# Substitutions in a minibinder against an anti-sigma factor antagonist

The target is the anti-sigma factor antagonist from an Oscillospiraceae bacterium.

Target sequence: MIKNEYRFEAKKRDWLLLVRLFGEIDHHSAAYLREELDKLILKERPKRLVLDLSCIEFMDSAGLGLLLGRLRLMRDIGGVMALTRPNKGILKILRLSGMERFMEIDGEQAKGDR

Starting binder sequence: MTEKEQAIKFQLKTLRDFIKEIKENIAKAKADPGNFKKYALGALHTHNDRELLLEVAPPEVLEELKKEVKEVRKEIKEIMAQ

Predicted complex (target, then binder):
Amino acid sequence: MIKNEYRFEAKKRDWLLLVRLFGEIDHHSAAYLREELDKLILKERPKRLVLDLSCIEFMDSAGLGLLLGRLRLMRDIGGVMALTRPNKGILKILRLSGMERFMEIDGEQAKGDR
Amino acid sequence: MTEKEQAIKFQLKTLRDFIKEIKENIAKAKADPGNFKKYALGALHTHNDRELLLEVAPPEVLEELKKEVKEVRKEIKEIMAQ
């Protein structure tokens, strides 16, 4: 019997919080992840949050909402957010949504003119 | 289709999906008073995410959705006042 559930793994090193997300992000899993990630971010108050998307196979508007909400929270505490290892489909969604203007993607700096 | 036009169409679809979800949660809150707070908070969360996406939206998207966004902002204020 396979039990599917959405989860994340987190590692903190000094000012960096690295979070790997798993599975598909839909309306229900995004609500859970929002609450748990907010608790973690507010507890650790990192200067840099990195979301690793290598284990995310699909993302819709709920997934974009999750990313946007964490961007807002990081801005509120004076930190920055970055994304790493999106697959081709996820990367296209990120580019079409304009996320490159506000955060580093795939370990590369954001475009210089913001 | 240009890359700019693709981005506009994608963002319009995404923002309309958010608006639809907000309205669905508001309708559920009205239809189920025993779970009002649950659904109203769900609408508020999606509303907040949509507001952030509007910060990165191009002027063409903002103008196209102007009336829909204004209406939804009003609905959110009304349900939060209850």
């Amino acid at each position: 019997m396979i039990k599917n559930e959405y989860r994340f793994e987190a590692k903190k090193r000094d000012w960096l919080l690295l979070v790997r997300l798993f599975g598909e992000i839909d309306h229900h899993s995004a609500a859970y992840l929002r609450e748990e990630l907010d608790k973690l971010i507010l507890k650790e108050r990192p200067k840099r949050l990195v979301l690793d998307l290598s284990c995310i196979e699909f993302m819709d508007s709920a997934g974009l909402g999750l990313l946007l909400g964490r961007l807002r929270l990081m801005r509120d505490i004076g930190g920055v957010m970055a994304l790493t290892r999106p697959n081709k489909g996820i990367l296209k969604i990120l580019r079409l949504s304009g996320m490159e203007r506000f955060m580093e993607i795939d370990g590369e700096q954001a475009k210089g003119d913001r | 289709m240009t890359e700019k036009e693709q981005a506009i169409k994608f963002q319009l679809k995404t923002l309309r999906d958010f608006i639809k979800e907000i309205k669905e949660n508001i309708a559920k809150a009205k239809a189920d008073p025993g779970n009002f707070k649950k659904y109203a908070l769900g609408a508020l969360h999606t509303h907040n995410d949509r507001e952030l996406l509007l910060e990165v939206a191009p002027p063409e998207v903002l103008e196209e959705l102007k009336k829909e966004v204004k209406e939804v902002r009003k609905e959110i204020k009304e349900i939060m006042a209850q």

All structures and binding outcomes here are computed predictions, and none has been measured in an experiment.

## A7H, F10L and L52Y

With A7H, F10L and L52Y together, computed binding goes down. In the starting binder, Ala7 grazes the target's Leu96, Phe10 rests against Leu64, Ile93, Leu96 and Ser97, and Leu52 lies against Leu68 and Arg72. The model cannot place the mutant reliably, so there are no new contacts to read and no single substitution to blame.

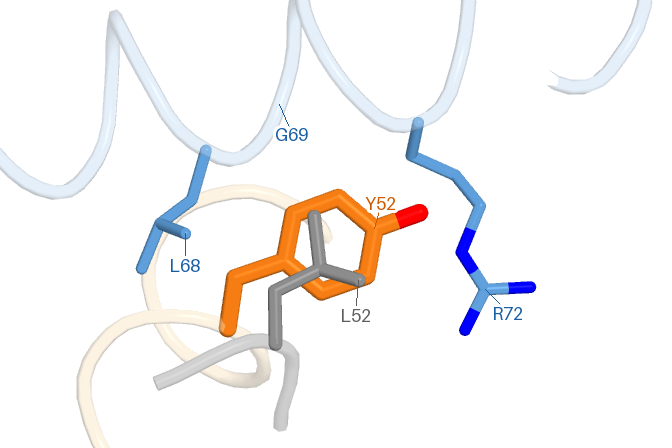
L52Y is shown near Leu68, Gly69 and Arg72, with the old side chain in gray, the new one in orange and the target's residues in blue. Dashes in these pictures mark polar contacts in a single prediction; a bond that most other predictions lack is treated as absent in the text.

## F18H

The F18H mutant is expected to be a weaker binder than the starting design. Phe18, on the binder's first helix, sits against the target's Ser61, and with histidine there the binder's position becomes uncertain. Histidine is smaller and more polar, which suggests that this site prefers a nonpolar ring.

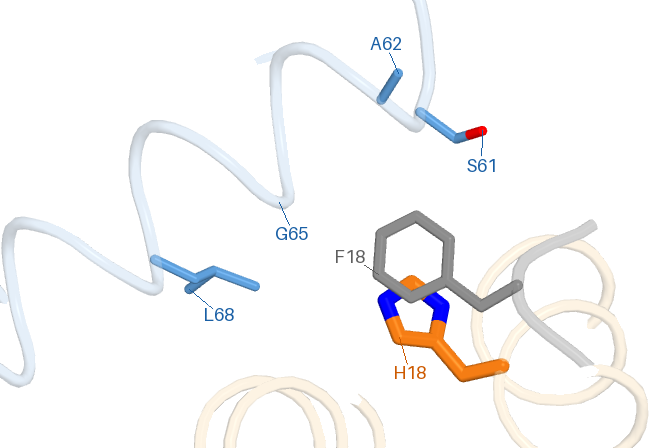
F18H is shown beside the target's Ser61, Ala62, Gly65 and Leu68.

## F10V

Predicted affinity rises sharply with F10V. Valine keeps the contacts with the target's Leu96 and Ser97 but no longer reaches Leu64 or Ile93. Elsewhere on the first helix, Gln6 now meets the target's Leu96, and Asp17 hydrogen-bonds to its Ser61. The bulky ring may have kept the helix from settling, so a side chain that touches less can give a better overall fit. This mutant becomes the best design so far.

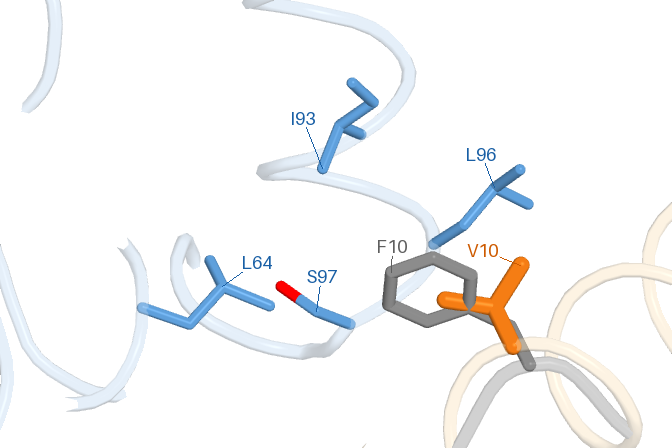
F10V is shown with the target's Leu64, Ile93, Leu96 and Ser97.

## A7F

A7F comes out far behind the best design so far in the prediction. Phenylalanine touches the target's Leu96 just as alanine does, and the binder's Gln11 even gains a hydrogen bond to the backbone of Ser97. These contacts do not explain the drop, though the site may have little room for a ring.

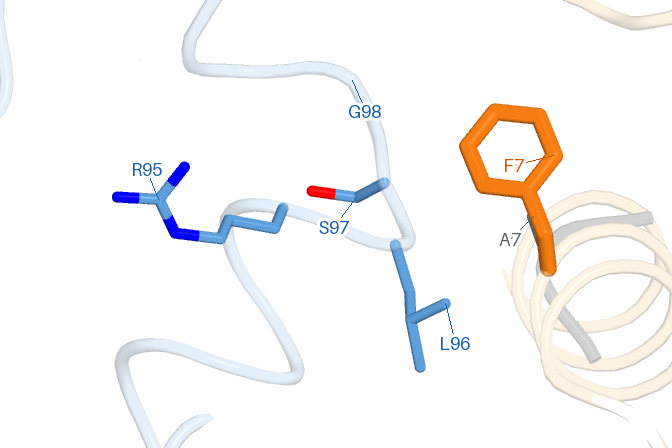
A7F is shown next to the target's Arg95, Leu96, Ser97 and Gly98.

## V10K, F18H and V56Q

Combining V10K, F18H and V56Q makes the design much less likely to bind, by the model. In the best design so far, Val10 meets the target's Leu96 and Ser97, Phe18 covers Ser61, Gly65 and Leu68, and Val56 lies against Arg101 and Phe102. All three become polar or charged, and no dependable complex emerges. F18H is unfavorable alone in the starting design, but each substitution's share here is unknown.

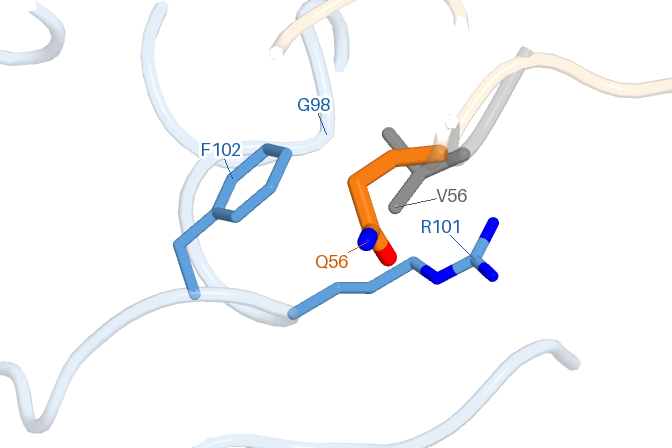
V56Q is shown near the target's Gly98, Arg101 and Phe102, with the mutant laid onto the earlier design's pose.

## D49Y

Computed binding goes down with D49Y. Asp49, on the binder's second helix, touches the target's Gly65 and Leu68 and hydrogen-bonds to the backbone of Gly69. Tyrosine lies against the same residues without that bond. Glycines leave a helix backbone exposed and let a partner approach closely, so a large ring may be awkward here.

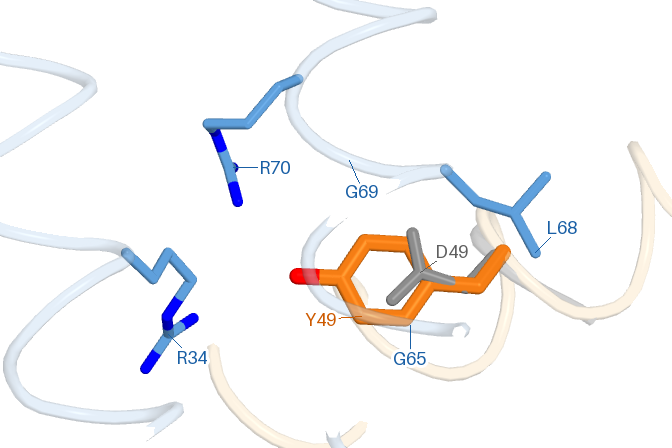
D49Y is shown with the target's Arg34, Gly65, Leu68, Gly69 and Arg70.

## E21W

The E21W mutant is expected to be a much stronger binder. Glu21 touches only the target's His27, whereas tryptophan spreads across His27, Ser61 and Ala62. Its broad, flat ring probably buries surface that glutamate leaves open. On the second helix, the backbone of His45 also gains a hydrogen bond to the target's Arg72, and Asp49 forms a salt bridge with that arginine. E21W joins F10V in the best design so far.

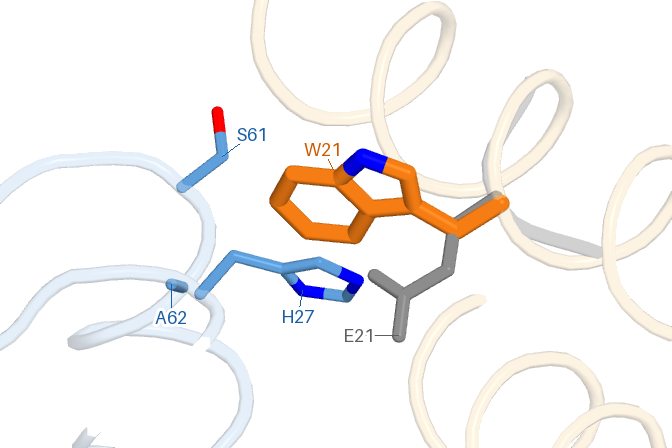
E21W is shown against the target's His27, Ser61 and Ala62.

## D49A

D49A leaves predicted affinity about where it was, and is not kept. Alanine still touches the target's Leu68 but gives up the hydrogen bond to Gly69 and the salt bridge with Arg72. The binder's Gln6 and His45 also lose hydrogen bonds, to Lys92 and Arg72 respectively. Such bonds can be worth little when water makes equally good ones. In hindsight, tyrosine's problem at this position looks more like bulk than a missing bond.

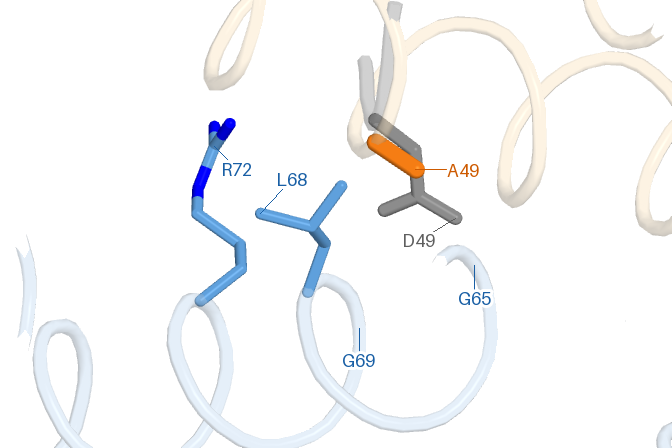
D49A is shown with the target's Gly65, Leu68, Gly69 and Arg72.

## A7L, F18H and L53M

Predicted affinity falls steeply with A7L, F18H and L53M. They replace the binder's Ala7 beside the target's Leu96, Phe18 over Ser61, Gly65 and Leu68, and Leu53 against Leu68. The model gives no trustworthy arrangement for the mutant. Enlarging Ala7 and introducing His18 both echo earlier setbacks, so little can be concluded about methionine.

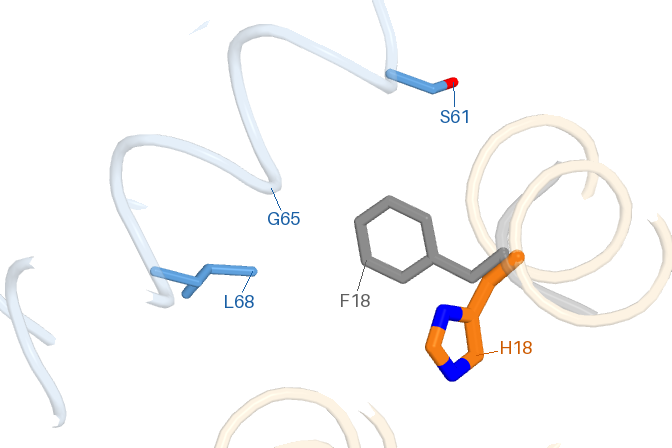
F18H is shown near the target's Ser61, Gly65 and Leu68, with the mutant superimposed on the earlier design's pose.

## E3M, F18Y and L53E

The mutant carrying E3M, F18Y and L53E is far less likely to bind, by the model, and its placement is unresolved. It removes the acid through which the binder's Glu3 pairs with the target's Arg95, adds a hydroxyl to Phe18, and puts a charge where Leu53 meets the target's Leu68. Burying polar groups without partners is usually costly, but the three effects cannot be separated.

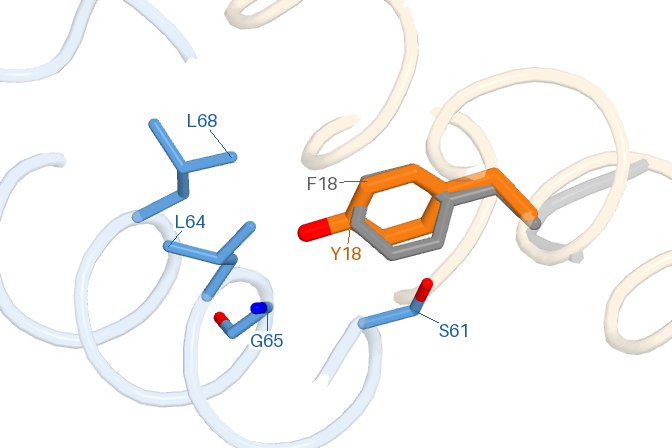
F18Y is shown near the target's Ser61, Leu64, Gly65 and Leu68, with the mutant laid onto the earlier design's pose.

## L53F

L53F comes out behind in the prediction. Phenylalanine keeps the contact with the target's Leu68 and extends to Ser97, while the binder's Asp49 gains a salt bridge with Arg34. The hydrogen bonds from the binder's Gln6 and His45 disappear, but D49A loses those without penalty. The contacts therefore leave the decline unexplained, although the rigid ring may simply fit less well than leucine.

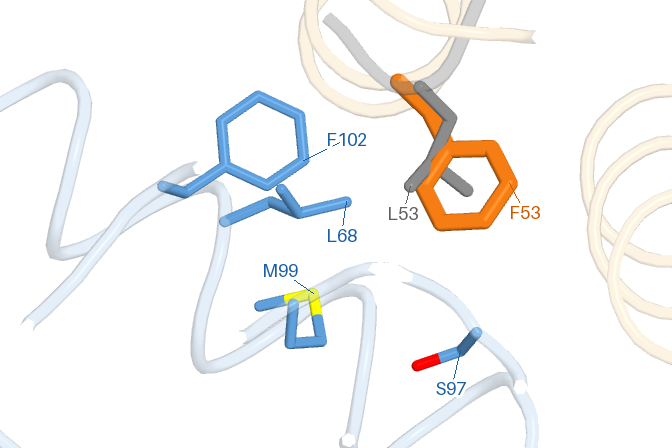
L53F is shown among the target's Leu68, Ser97, Met99 and Phe102.

## V56D

With V56D, computed binding goes down a long way. Val56 nestles against the target's Arg101 and Phe102, whereas aspartate leaves Phe102 and only brushes Arg101. The binder shifts, separating its Thr14 from the target's Leu64 and breaking the hydrogen bonds from Gln6 and His45. A nearby arginine does not guarantee a salt bridge, and this site appears to need nonpolar contact.

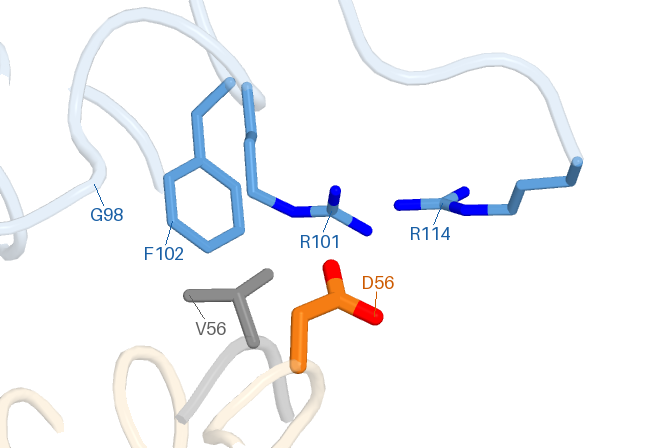
V56D is shown with the target's Gly98, Arg101, Phe102 and Arg114.

## T14V

Computed binding is essentially unchanged by T14V, so threonine stays. Both side chains touch the target's Ser61 and Leu64. They have nearly the same branched shape, with a methyl in valine where threonine has a hydroxyl, which suggests that shape matters more here than the hydroxyl does.

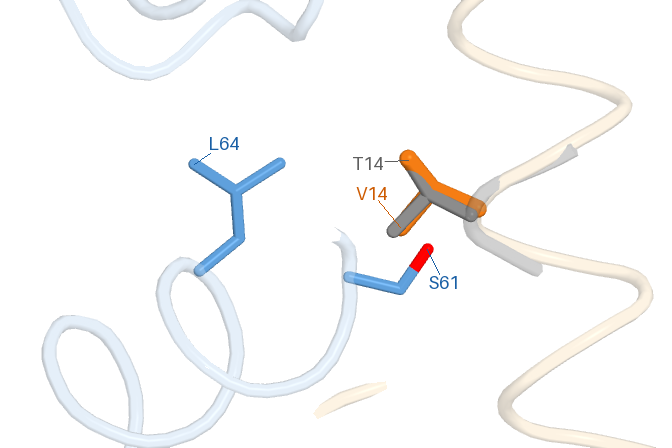
T14V is shown beside the target's Ser61 and Leu64.

## H45D, D49A and I76M

Together, H45D, D49A and I76M come out ahead in the prediction. The backbone hydrogen bond from His45 to the target's Arg72 gives way to salt bridges from Asp45 to Arg34 and Arg70, although the target's like-charged Asp38 is close. Ala49 keeps only the contact with Leu68, and position 76, on the third helix, has no lasting target contact before or after. The binder's Asn48 gains a hydrogen bond to Arg72, while Gln6 loses its bond to Lys92.

Because D49A alone is neutral, the new charge pairing is a plausible source of the gain, but H45D is not tested separately. All three substitutions are carried into the best design so far.

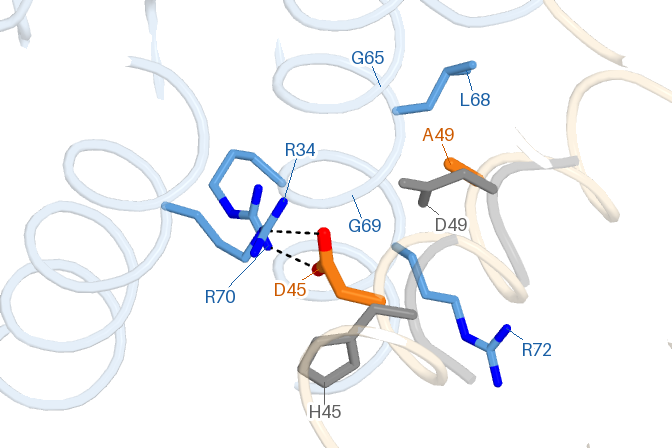
D49A and H45D are shown with the target's Arg34, Gly65, Leu68, Gly69, Arg70 and Arg72.

## N25D

N25D makes no appreciable difference to predicted affinity and is set aside. Neither asparagine nor aspartate holds a contact with the target, so the added charge has no evident partner. The binder's Thr14 and Leu52 slip away from the target's Leu64 and Arg72, respectively, at no clear cost.

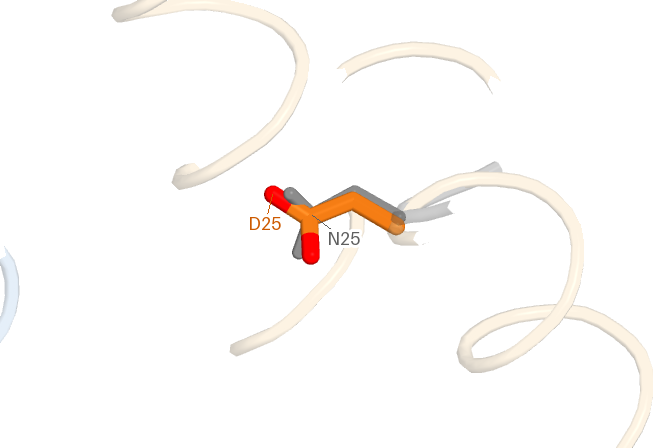
N25D is shown with no target residue close enough to be drawn.

## N48Y

The N48Y mutant is about as likely to bind as the best design so far, by the model, and Asn48 remains. Tyrosine still lies against the target's Arg72 but lacks asparagine's hydrogen bond to it. The binder's Gln6 regains its bond to Lys92, while Leu52 loses touch with Arg72. A ring resting against an arginine may be an even trade for the polar bond.

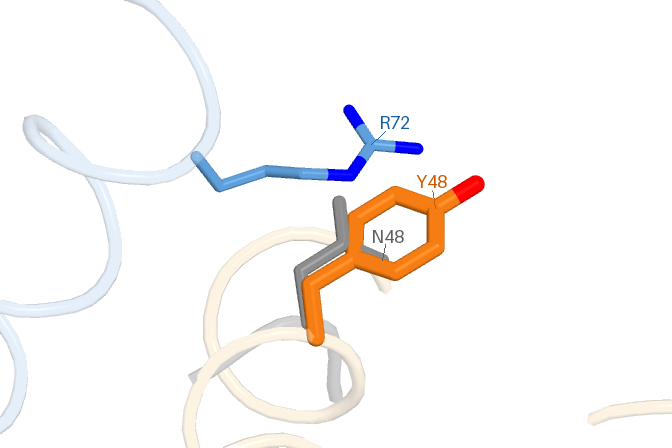
N48Y is shown next to the target's Arg72.

## Q11M, T14D and L52F

Q11M, T14D and L52F together are expected to give a far weaker binder, which the model cannot position with confidence. Methionine cannot reproduce Gln11's side-chain hydrogen bond to the backbone of the target's Leu96. Aspartate brings a charge to where Thr14 meets Ser61 and Leu64, and phenylalanine adds bulk where Leu52 meets Leu68, Arg72 and Phe102. Any of these could contribute.

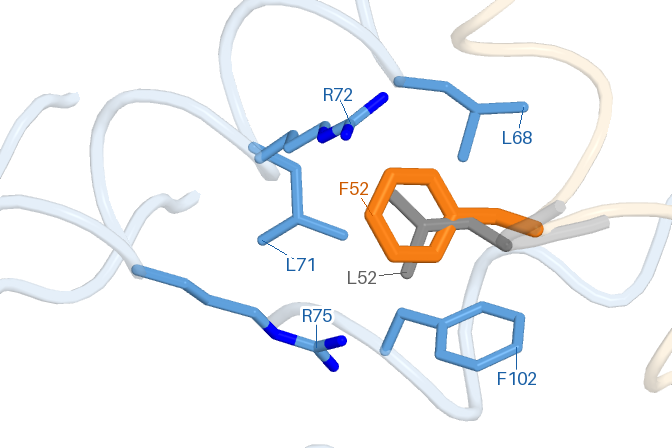
L52F is shown with the target's Leu68, Leu71, Arg72, Arg75 and Phe102.

## L52Y

On its own, L52Y finishes level with the best design so far in the prediction and is not adopted. Tyrosine keeps leucine's contacts with the target's Leu68, Arg72 and Phe102 and adds Leu71. Meanwhile the binder's Thr14 parts from Leu64 and Phe18 from Leu68, perhaps offsetting that gain. A ring is thus tolerated here, hinting that the other substitutions cause the earlier declines involving position 52, though the first involves a different background.

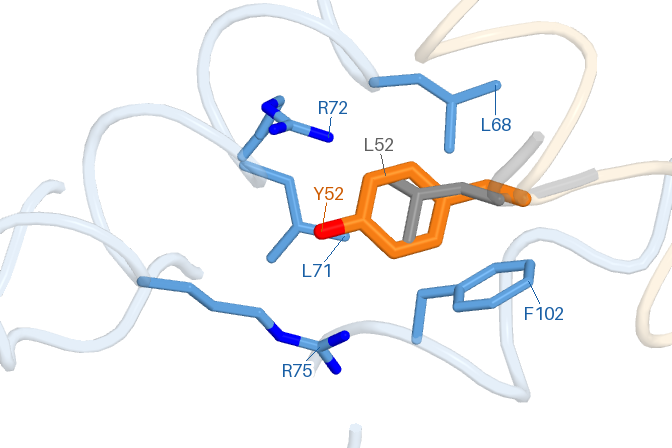
L52Y is shown with the target's Leu68, Leu71, Arg72, Arg75 and Phe102.

## The overall best design

The best design carries F10V, E21W, H45D, D49A and I76M. Its predicted affinity is far above that of the starting design, and the model is confident of its interface.

Final binder sequence: MTEKEQAIKVQLKTLRDFIKWIKENIAKAKADPGNFKKYALGALDTHNARELLLEVAPPEVLEELKKEVKEVRKEMKEIMAQ

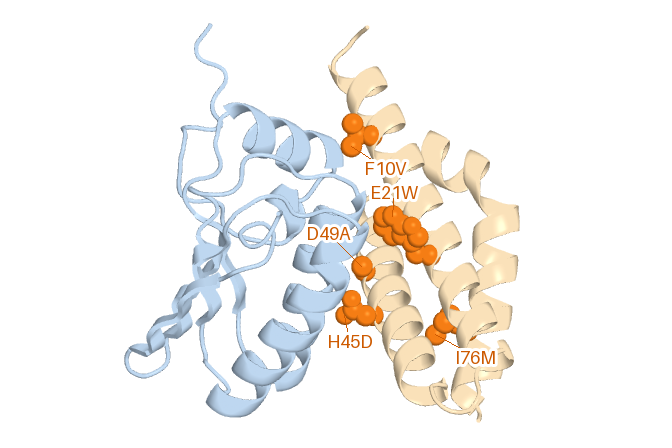
The whole final complex is shown with the target in pale blue, the binder in pale orange and the side chains that differ from the start as orange spheres.

## What this target wants from a binder

The predictions favor two helices whose side chains are matched in size to a largely nonpolar surface. Facing the target's Leu96 and Ser97, the first helix does best with a small Ala7 and a compact Val10, and its Gln11 bonds to the target's backbone. Around the target's Ser61, the favored arrangement is threonine or valine at binder position 14, a hydrogen bond from Asp17, a nonpolar ring at 18, and a broad tryptophan at 21 that also covers His27 and Ala62.

On the second helix, the predictions favor a small residue at 49, leucine at 53 and valine at 56, lying along the target's Leu68, Arg101 and Phe102. Positions 48 and 52 accept tyrosine without benefit. An acid at 45, facing the target's Arg34 and Arg70, is part of the best combination, although its own contribution is unproven.

The predictions argue against bulky rings at binder positions 7, 10, 49 and 53, histidine at 18 and aspartate at 56. Charges at 10, 14 and 53 are suspect too, though they appear only alongside other substitutions.